Biochemist: The target is a PAS domain-containing protein from Paracoccaceae, with this sequence: MTGFGGGIGGRTEAVAAEAMLRQVRGYWQALRVGDALPLRARIDPRGIEGALERAFLIERIGPGQAHFRLAGSFFADLLGMDLRGLPVAALFDPLAQPRLAEVLEQVFTAPGVAELALEADRGLGRPALSGRMLILPVIGEGEAPLAFGCLPTEGDIGRAPRRFLLAQALVERLDLPPAAGLAEPRGSSPRRPQMQPPPRAVPGRRHLRLVKG

The starting minibinder is: DRLDRRADEVLAEFRENIAEAERKLAAAPDSPKQKELLERIVALLKRMHERLAADPEIRKALGRSPPPYRDGGIFYARAGKGFTISQNFNFDFD

Predicted starting complex, target first:
């Protein structure tokens, strides 16, 4: 492939970015039970092994505000420092922060899935860098809403810190079942455990299920 | 199909926003960094537009969307049943 200033890197990185987004979104989707949000406790790093360096977990700390709880090594490279406890807004140019806050609130409260198309600042030693950030809501052990996601990028970081402008946001609202909590607690425990009934979305071979009867 | 036609109308408005950004590039001031940034953002938005236009779930949602609108320099399309898409072309860094 020909490549001047990311020509080859741009195409190959674009394919890898798409694969990572699909892997992480697919893993998150597979952890859902029906339309319920996944539990944070069910997230196993092995399910997103190829994405770990660019993965993150964030916690809502107020309207439109979230902090990093966990972040792969890529994020430390972006800011030139450890991100634990820093706001997600630290990755963003001040011009982008109001829109970022609106998106984060939609992720946490609608709730919704967000994908952000990002373009980083330019300057001496700061080459072209674009990103697609995926943010997926999950249920944590505490009261604060959580989300996890990933940030594949195209281009070199160059001289940190790098800060993104937010060119486009796509937010998909999730329709949670209105009575999920009411329906589930009432009758599930007293009956024989039905932990075996998997979602019918697991197409095994055909089903000599009677063998296990 | 009316839903597909409506989706095409909304996507055409997104494309027009990108074309407006391209016109800004053609008339651009002498700031090479600002021009390069706009070129990068236009290219990014064109790639994202291709993905939006090809996604059946997004198209279905856009087929039912109310008219797109602008607020604070951001262009929005809200499909009340599932998606909100926004584009920001405000790159004035003053």
């Amino acid at each position: 492939m020909t490549g001047f200033g990311g020509g080859i890197g741009g195409r190959t990185e674009a394919v890898a970015a798409e694969a990572m987004l699909r892997q992480v979104r697919g893993y998150w989707q597979a952890l859902r039970v029906g339309d319920a949000l996944p539990l944070r406790a069910r997230i196993d790093p092995r399910g997103i092994e190829g994405a770990l360096e660019r993965a993150f977990l964030i916690e809502r700390i107020g309207p439109g505000q979230a902090h990093f709880r966990l972040a792969g090594s890529f994020f430390a490279d972006l800011l030139g420092m450890d991100l634990r406890g820093l706001p997600v807004a630290a990755l963003f140019d001040p011009l982008a922060q109001p829109r970022l806050a609106e998106v984060l609130e939609q992720v946490f409260t609608a709730p919704g899935v967000a994908e952000l198309a990002l373009e980083a600042d330019r300057g001496l030693g700061r080459p072209a860098l674009s990103g697609r950030m995926l943010i997926l809501p999950v249920i944590g052990e505490g009261e604060a809403p959580l989300a996890f996601g990933c940030l594949p990028t195209e281009g070199d970081i160059g001289r940190a810190p790098r800060r993104f402008l937010l060119a486009q946001a796509l937010v998909e609202r999730l329709d949670l079942p209105p009575a999920a909590g009411l329906a589930e607690p009432r009758g599930s425990s007293p009956r024989r455990p039905q932990m075996q009934p998997p979602p019918r979305a697991v197409p095994g071979r055909r089903h000599l299920r009677l063998v296990k009867g | 199909d009316r839903l597909d036609r409506r989706a095409d109308e909304v996507l055409a408005e997104f494309r027009e926003n990108i074309a407006e950004a391209e016109r800004k590039l053609a008339a651009a001031p002498d700031s090479p960094k600002q021009k390069e940034l706009l070129e990068r953002i236009v290219a990014l938005l064109k790639r994202m537009h291709e993905r939006l236009a090809a996604d059946p779930e997004i198209r279905k949602a856009l087929g039912r969307s109310p008219p797109p609108y602008r607020d604070g320099g951001i262009f929005y399309a809200r499909a009340g049943k599932g998606f909100t898409i926004s584009q920001n072309f405000n790159f004035d860094f003053d």

Structural biologist: All structures and binding changes here are computed predictions, not measurements.

Biochemist: Is it true that L44V with L52A would leave binding unaffected?

Structural biologist: No, predicted binding drops sharply. In binder helix 2, Leu44 rests against target Ala117 and Leu118, while Leu52 grazes target Gln168 and Leu170. Shortening both may loosen that packing, but the variant has no reliable pose to inspect. The starting design remains the parent sequence.

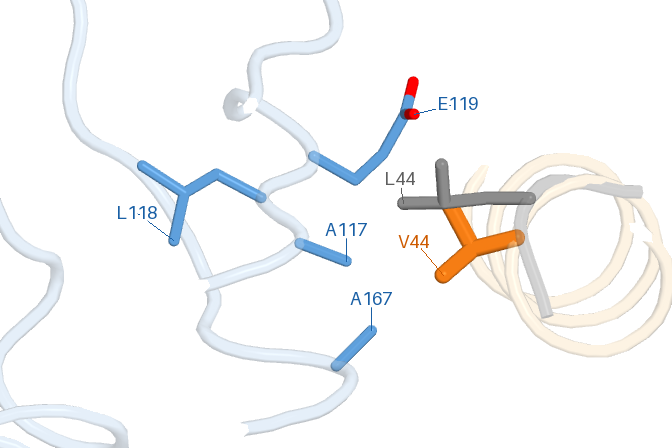
L44V is overlaid on the parent pose, with the old side chain gray, the new one orange, and target residues including Ala117 and Leu118 blue. The close-ups each come from a single predicted structure, whose polar contacts are dashed; the text goes by what most predictions agree on, which may be fewer bonds.

Biochemist: Would E36W, F83K and T84S be a step backward?

Structural biologist: Yes, modelled binding worsens greatly. Binder Glu36, in helix 2, forms a salt bridge with target Arg122, which tryptophan cannot replace. In binder strand 3, Phe83 lies against target Leu170 and Glu172, and Thr84 makes a backbone hydrogen bond with target Val171. Lysine may cover that leucine poorly, though the variant cannot be placed confidently.

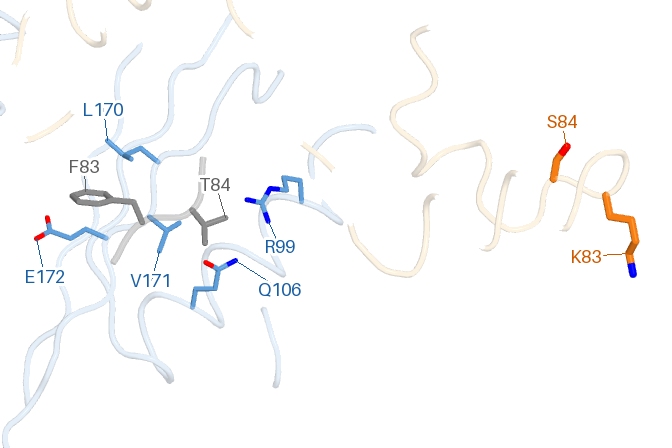
T84S and F83K are overlaid near target Leu170, Val171 and Glu172.

Biochemist: If the binder carried L52Q and F93H, would binding get stronger?

Structural biologist: No, it is predicted to weaken substantially. Binder Leu52 sits by target Leu170, and the binder's loop residue Phe93 meets target Leu165. More polar replacements may suit these greasy neighbors less well, but no dependable pose emerges.

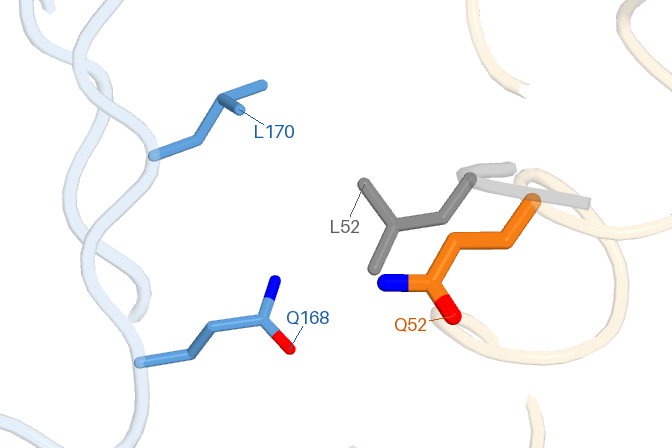
L52Q is overlaid beside target Gln168 and Leu170.

Biochemist: Is the R51Q and T84S variant a stronger binder than the parent sequence?

Structural biologist: No, far weaker in the prediction, with its placement uncertain. Binder Arg51, in helix 2, pairs with target Glu18 while lying against positively charged target Arg132. Glutamine would remove both attraction and repulsion. Serine could keep the backbone bond to target Val171, but favors strands less than threonine does.

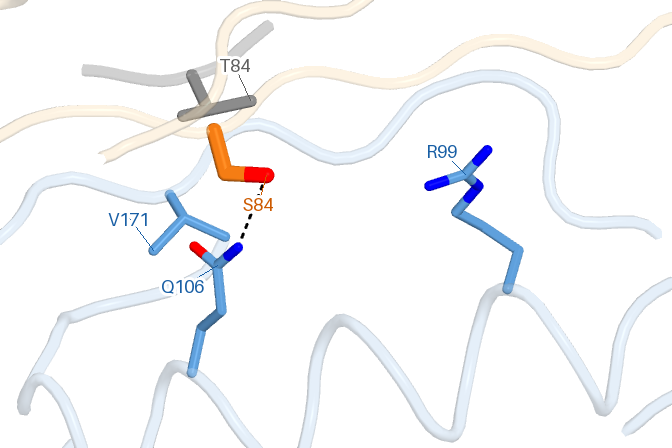
T84S is shown with target Arg99, Gln106 and Val171.

Biochemist: R40G, R51N and L52H: keep or toss?

Structural biologist: Toss; predicted binding is much worse. Binder Arg40 forms a salt bridge with target Glu119 and touches target Ala128. Glycine removes that side chain and may destabilize helix 2, while R51N gives up another salt bridge and L52H adds polarity. The new contacts are unresolved.

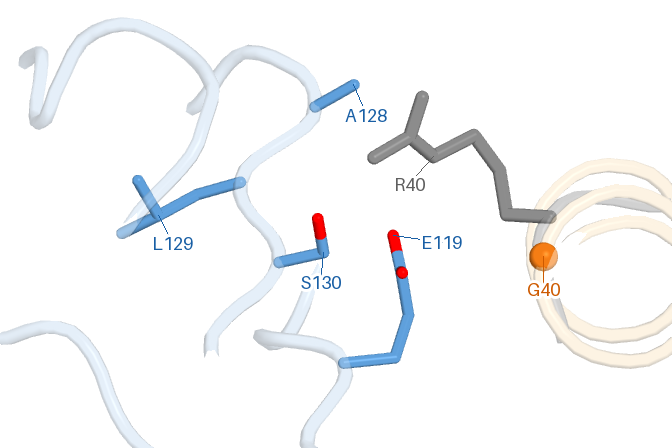
R40G is overlaid near target Glu119 and Ala128.

Biochemist: What consequence do L52Y, I58M and I85L have for binding?

Structural biologist: Computed binding becomes far weaker, and the binder sits differently. Its Tyr52 hydrogen-bonds to target Glu115 and touches target Leu170. Position 58, in binder helix 3, trades target Leu170 for Arg25. Binder Ile85, in strand 3, covers target Gln168 and Leu170, whereas Leu85 finds no lasting partner. The new contacts apparently fail to compensate.

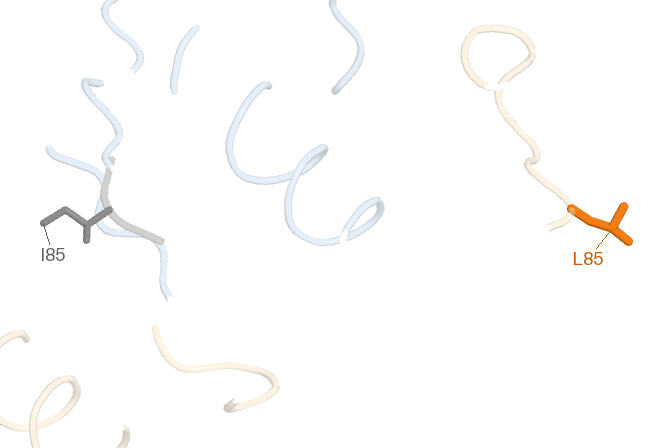
I85L is shown with the old binder laid onto the new pose.

Biochemist: Would M48V, L52I and F91R leave binding unaffected?

Structural biologist: No, expected binding falls steeply, with no trustworthy pose. Binder Met48 reaches target Ala117, Arg132 and Gln168, and the binder's loop residue Phe91 brushes target Leu165. Valine and isoleucine branch near the backbone, which may strain helix 2, while arginine would bring charge toward a leucine.

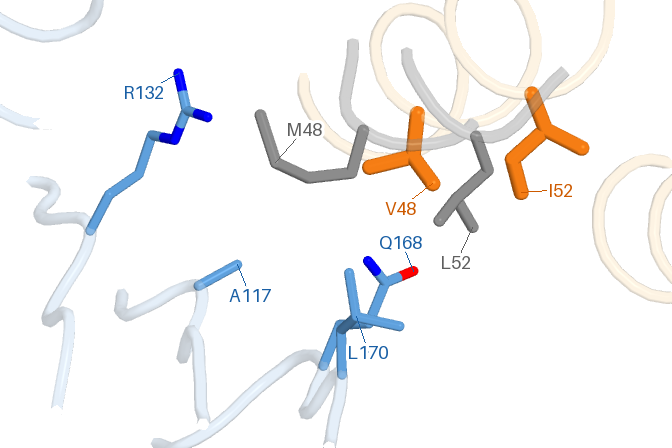
M48V and L52I are overlaid near target Ala117, Arg132, Gln168 and Leu170.

Biochemist: Would L44F, I85K and D92W set this binder back?

Structural biologist: Yes, predicted binding suffers badly. Phenylalanine may crowd target Ala117 and Leu118, and lysine would put charge beside target Leu170. The binder's loop residue Asp92 only skims target Leu95, and without a credible pose, tryptophan's effect is unclear.

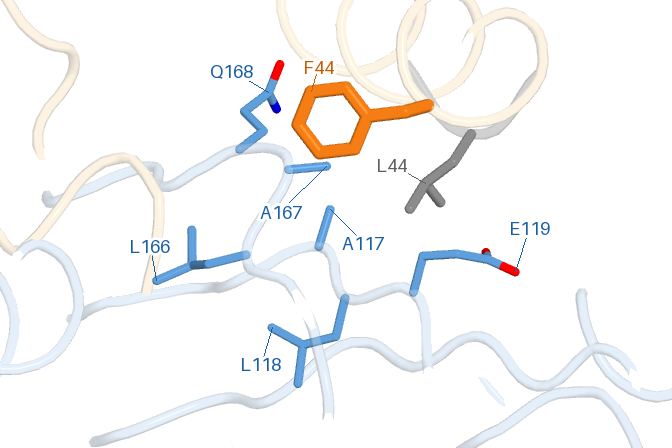
L44F is overlaid beside target Ala117 and Leu118.

Biochemist: With E36M, I58V and I85E, would binding strengthen?

Structural biologist: No, modelled binding weakens greatly. Methionine forfeits the salt bridge to target Arg122, and both binder isoleucines that touch target Leu170 change, one shrinking and one becoming charged. Any of these could hurt; the resulting arrangement is uncertain.

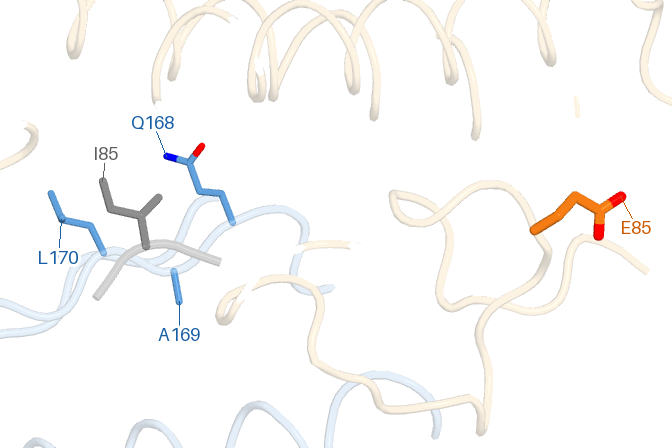
I85E is overlaid near target Gln168, Ala169 and Leu170.

Biochemist: Does the M48E, F83N and T84L variant bind more strongly than the parent sequence?

Structural biologist: No, much more weakly by prediction, and it cannot be positioned reliably. Binder Met48 and Phe83 give way to polar residues, probably sacrificing packing around target Ala117 and Leu170. Binder position 84 bonds through its backbone, so that contact says little about leucine.

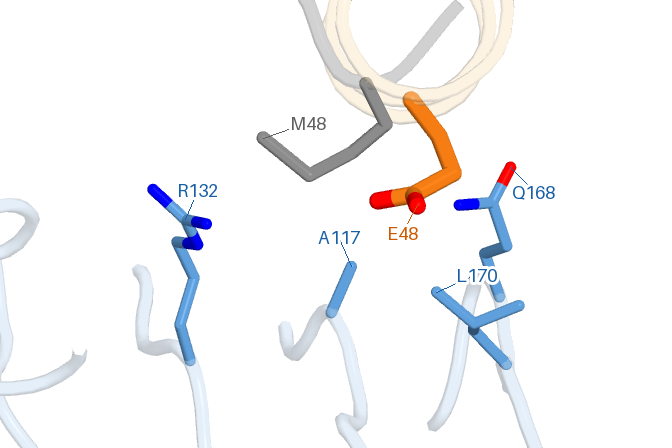
M48E is overlaid near target Ala117, Arg132 and Gln168.

Biochemist: Keep or toss L37R, I74D and F83K?

Structural biologist: Toss; computed binding is far poorer, in a different pose. In binder helix 2, Leu37 contacts target Leu165, whereas Arg37 meets target Glu119. In binder strand 2, Ile74 leans on target Arg99, whereas Asp74 merely grazes target Leu95. Binder Lys83 holds no consistent contact. Lost nonpolar packing is a plausible cause.

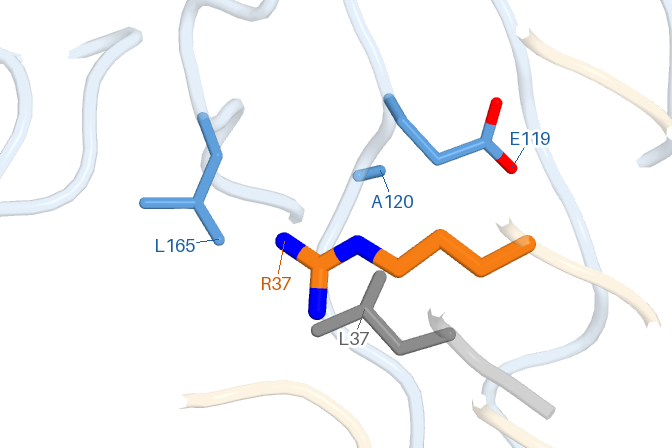
L37R is shown with target Glu119, Ala120 and Leu165.

Biochemist: What do L37R, Q87N and F91M do to binding?

Structural biologist: Predicted binding becomes much weaker, without a convincing pose. Arginine again replaces the leucine facing target Leu165. Binder Gln87, in strand 3, lightly touches target Ala167 and Gln168, and binder Phe91 is similarly marginal. That makes L37R a suspect, though neither trial isolates it.

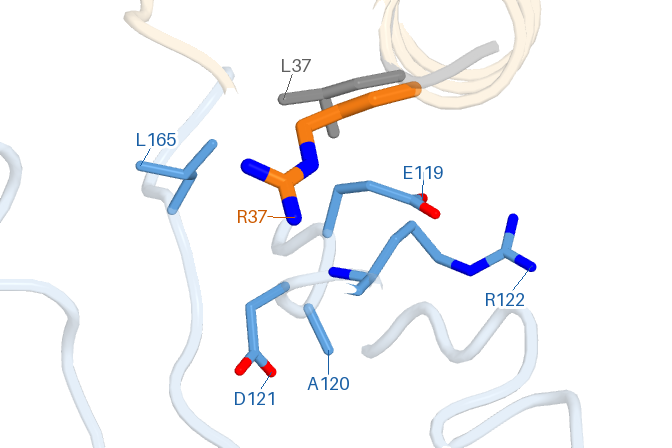
L37R is overlaid near target Glu119, Arg122 and Leu165.

Biochemist: Is it true that M48A with P67E would leave binding unchanged?

Structural biologist: No, predicted binding rises, and this becomes the parent sequence. Binder Ala48 gives up methionine's packing, only brushing target Gln168, and binder Arg51 loses its bridge to target Glu18. Position 67, in binder strand 1, has no persistent target contact before or after. The contacts don't explain the gain.

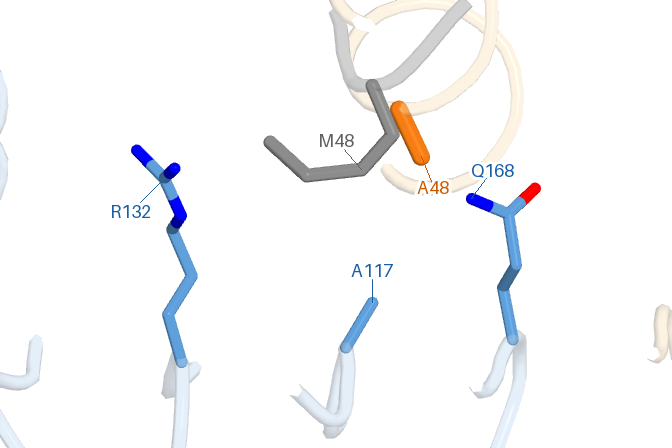
M48A is shown with target Ala117, Arg132 and Gln168.

Biochemist: Would L52N with R78Q be a step backward?

Structural biologist: Yes, modelled binding worsens, so the parent sequence stays. Its Leu52 now packs against target Leu170, whereas Asn52 scarcely reaches that residue or target Gln168. Binder Leu37 and Ile58 also lose contact with target Arg122 and Leu170, respectively, suggesting a looser fit. Position 78, in binder strand 2, has no regular target partner either way.

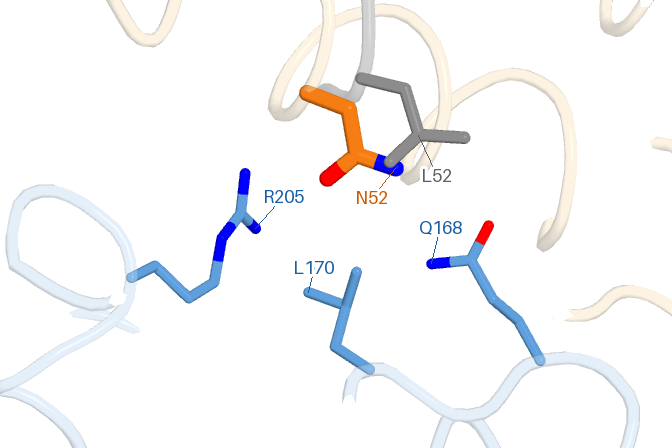
L52N is shown with target Gln168, Leu170 and Arg205.

Biochemist: If the binder carried E36A, L45F and E50D, would it bind more tightly?

Structural biologist: No, it is expected to weaken sharply, and its pose is unresolved. All three sit in helix 2. Alanine cannot bridge to target Arg122, and phenylalanine may be too bulky where binder Leu45 meets target Ala167. Binder Glu50 lacks a stable target contact, but aspartate favors helices less.

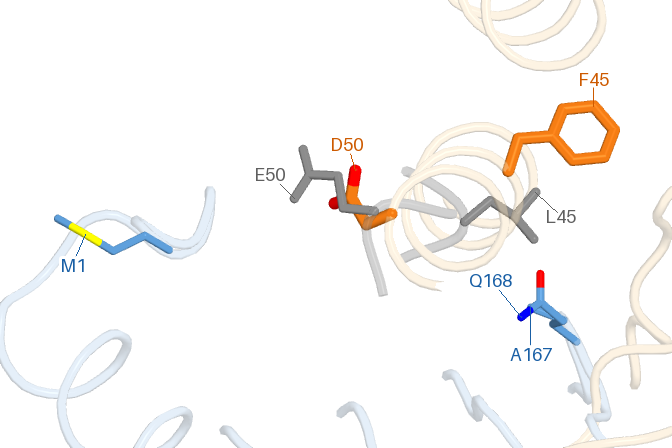
L45F and E50D are overlaid with target Met1, Ala167 and Gln168.

Biochemist: Is the L52N, S65E and P68V variant stronger than the parent sequence?

Structural biologist: Yes, it is predicted to be stronger, and all three edits carry forward. The pose shifts, and binder Asn52 and Gln87 both hydrogen-bond to target Gln168, amide pairing with amide. Binder Ile41 gains target Ala167, while binder Leu37 leaves target Arg122. Binder positions 65, in a loop, and 68, in strand 1, still lack steady target contacts. Since L52N fares worse alongside R78Q, its value may depend on indirect effects of its companions.

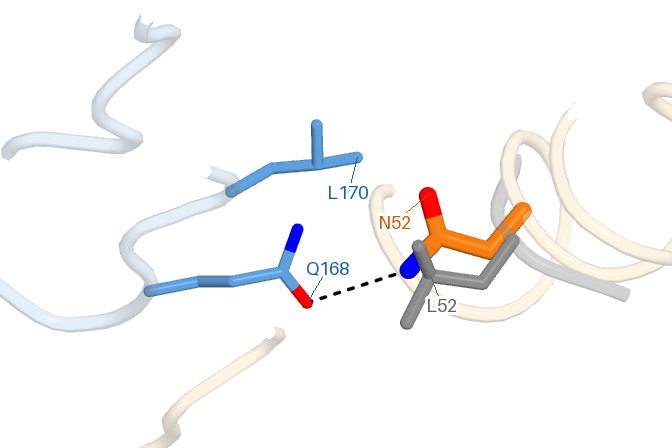
L52N is shown beside target Gln168 and Leu170.

Biochemist: What consequence do A48M and N52L have?

Structural biologist: Computed binding becomes weaker, so neither reversal is kept. Binder Met48 regains target Ala117 and Gln168, and binder Arg51 and Phe93 recover target Glu18 and Leu165, respectively. However, binder Leu52 cannot hydrogen-bond to target Gln168, and binder Ile41 loses target Ala167. This supports Ala48 and Asn52 as a pair, without separating them.

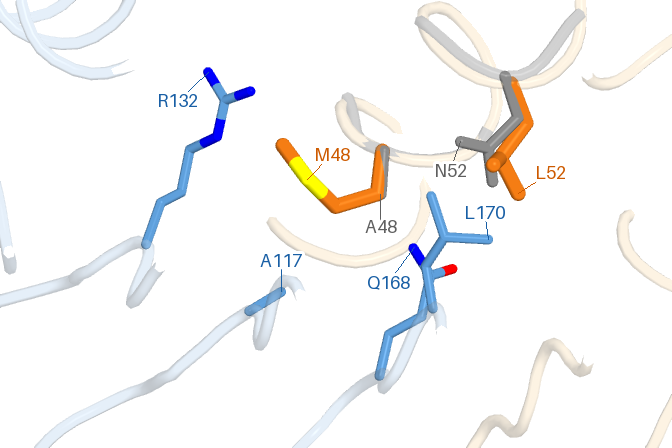
A48M and N52L are shown with target Ala117, Arg132, Gln168 and Leu170.

Biochemist: Would E36F with N52Y leave binding unaffected?

Structural biologist: No, predicted binding drops greatly. Binder Phe36 lies against target Arg122 and Ala128 but offers no salt bridge. Binder Tyr52 still hydrogen-bonds to target Gln168 and also covers target Leu170. Yet the pose shifts, binder Gln87 loses its hydrogen bond, and binder Phe91 leaves target Leu165. The bulky rings may displace neighboring contacts.

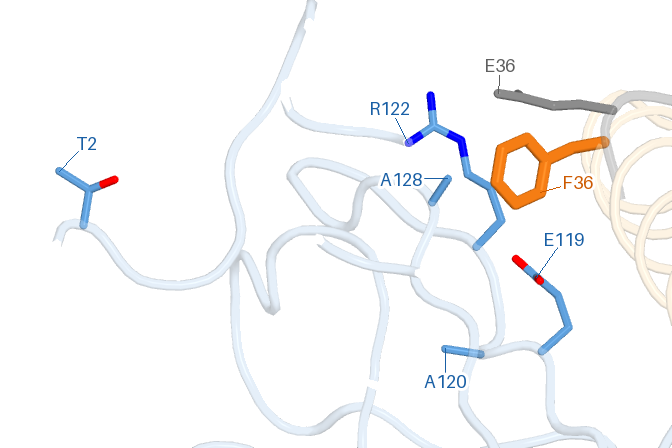
E36F is shown with target Glu119, Arg122 and Ala128.

Biochemist: Which design comes out best overall?

Structural biologist: The one carrying M48A, L52N, S65E, P67E and P68V, predicted to bind far better than the start: DRLDRRADEVLAEFRENIAEAERKLAAAPDSPKQKELLERIVALLKRAHERNAADPEIRKALGREPEVYRDGGIFYARAGKGFTISQNFNFDFD

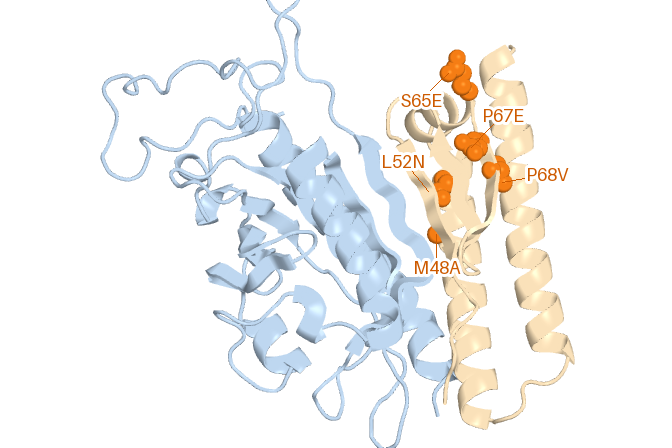
The final complex shows the target pale blue, the binder pale orange, and the changed side chains as orange spheres.

Biochemist: What does this target want from a binder?

Structural biologist: The predictions favor a paired strand supported by a helix. Binder Gly82, Thr84, Ser86 and Asn88 make backbone hydrogen bonds with target Arg173, Val171, Ala169 and Ala167. Nonpolar binder Ile58, Phe83 and Ile85 gather around target Leu170.

Along binder helix 2, they favor aliphatic side chains at 37, 41, 44 and 45, plus Glu36, Arg40 and Arg47 to complement target Arg122, Glu119 and Glu154. They also favor the binder's small Ala48 together with Asn52, which joins Gln87 in bonding to target Gln168, at least alongside the edits at 65, 67 and 68.

They disfavor charge at binder positions 37, 83 and 85, aromatic rings at 44, 45 and 52, and losing the charges at 36 and 40. Every trial combines edits, so these preferences for individual positions remain inferences.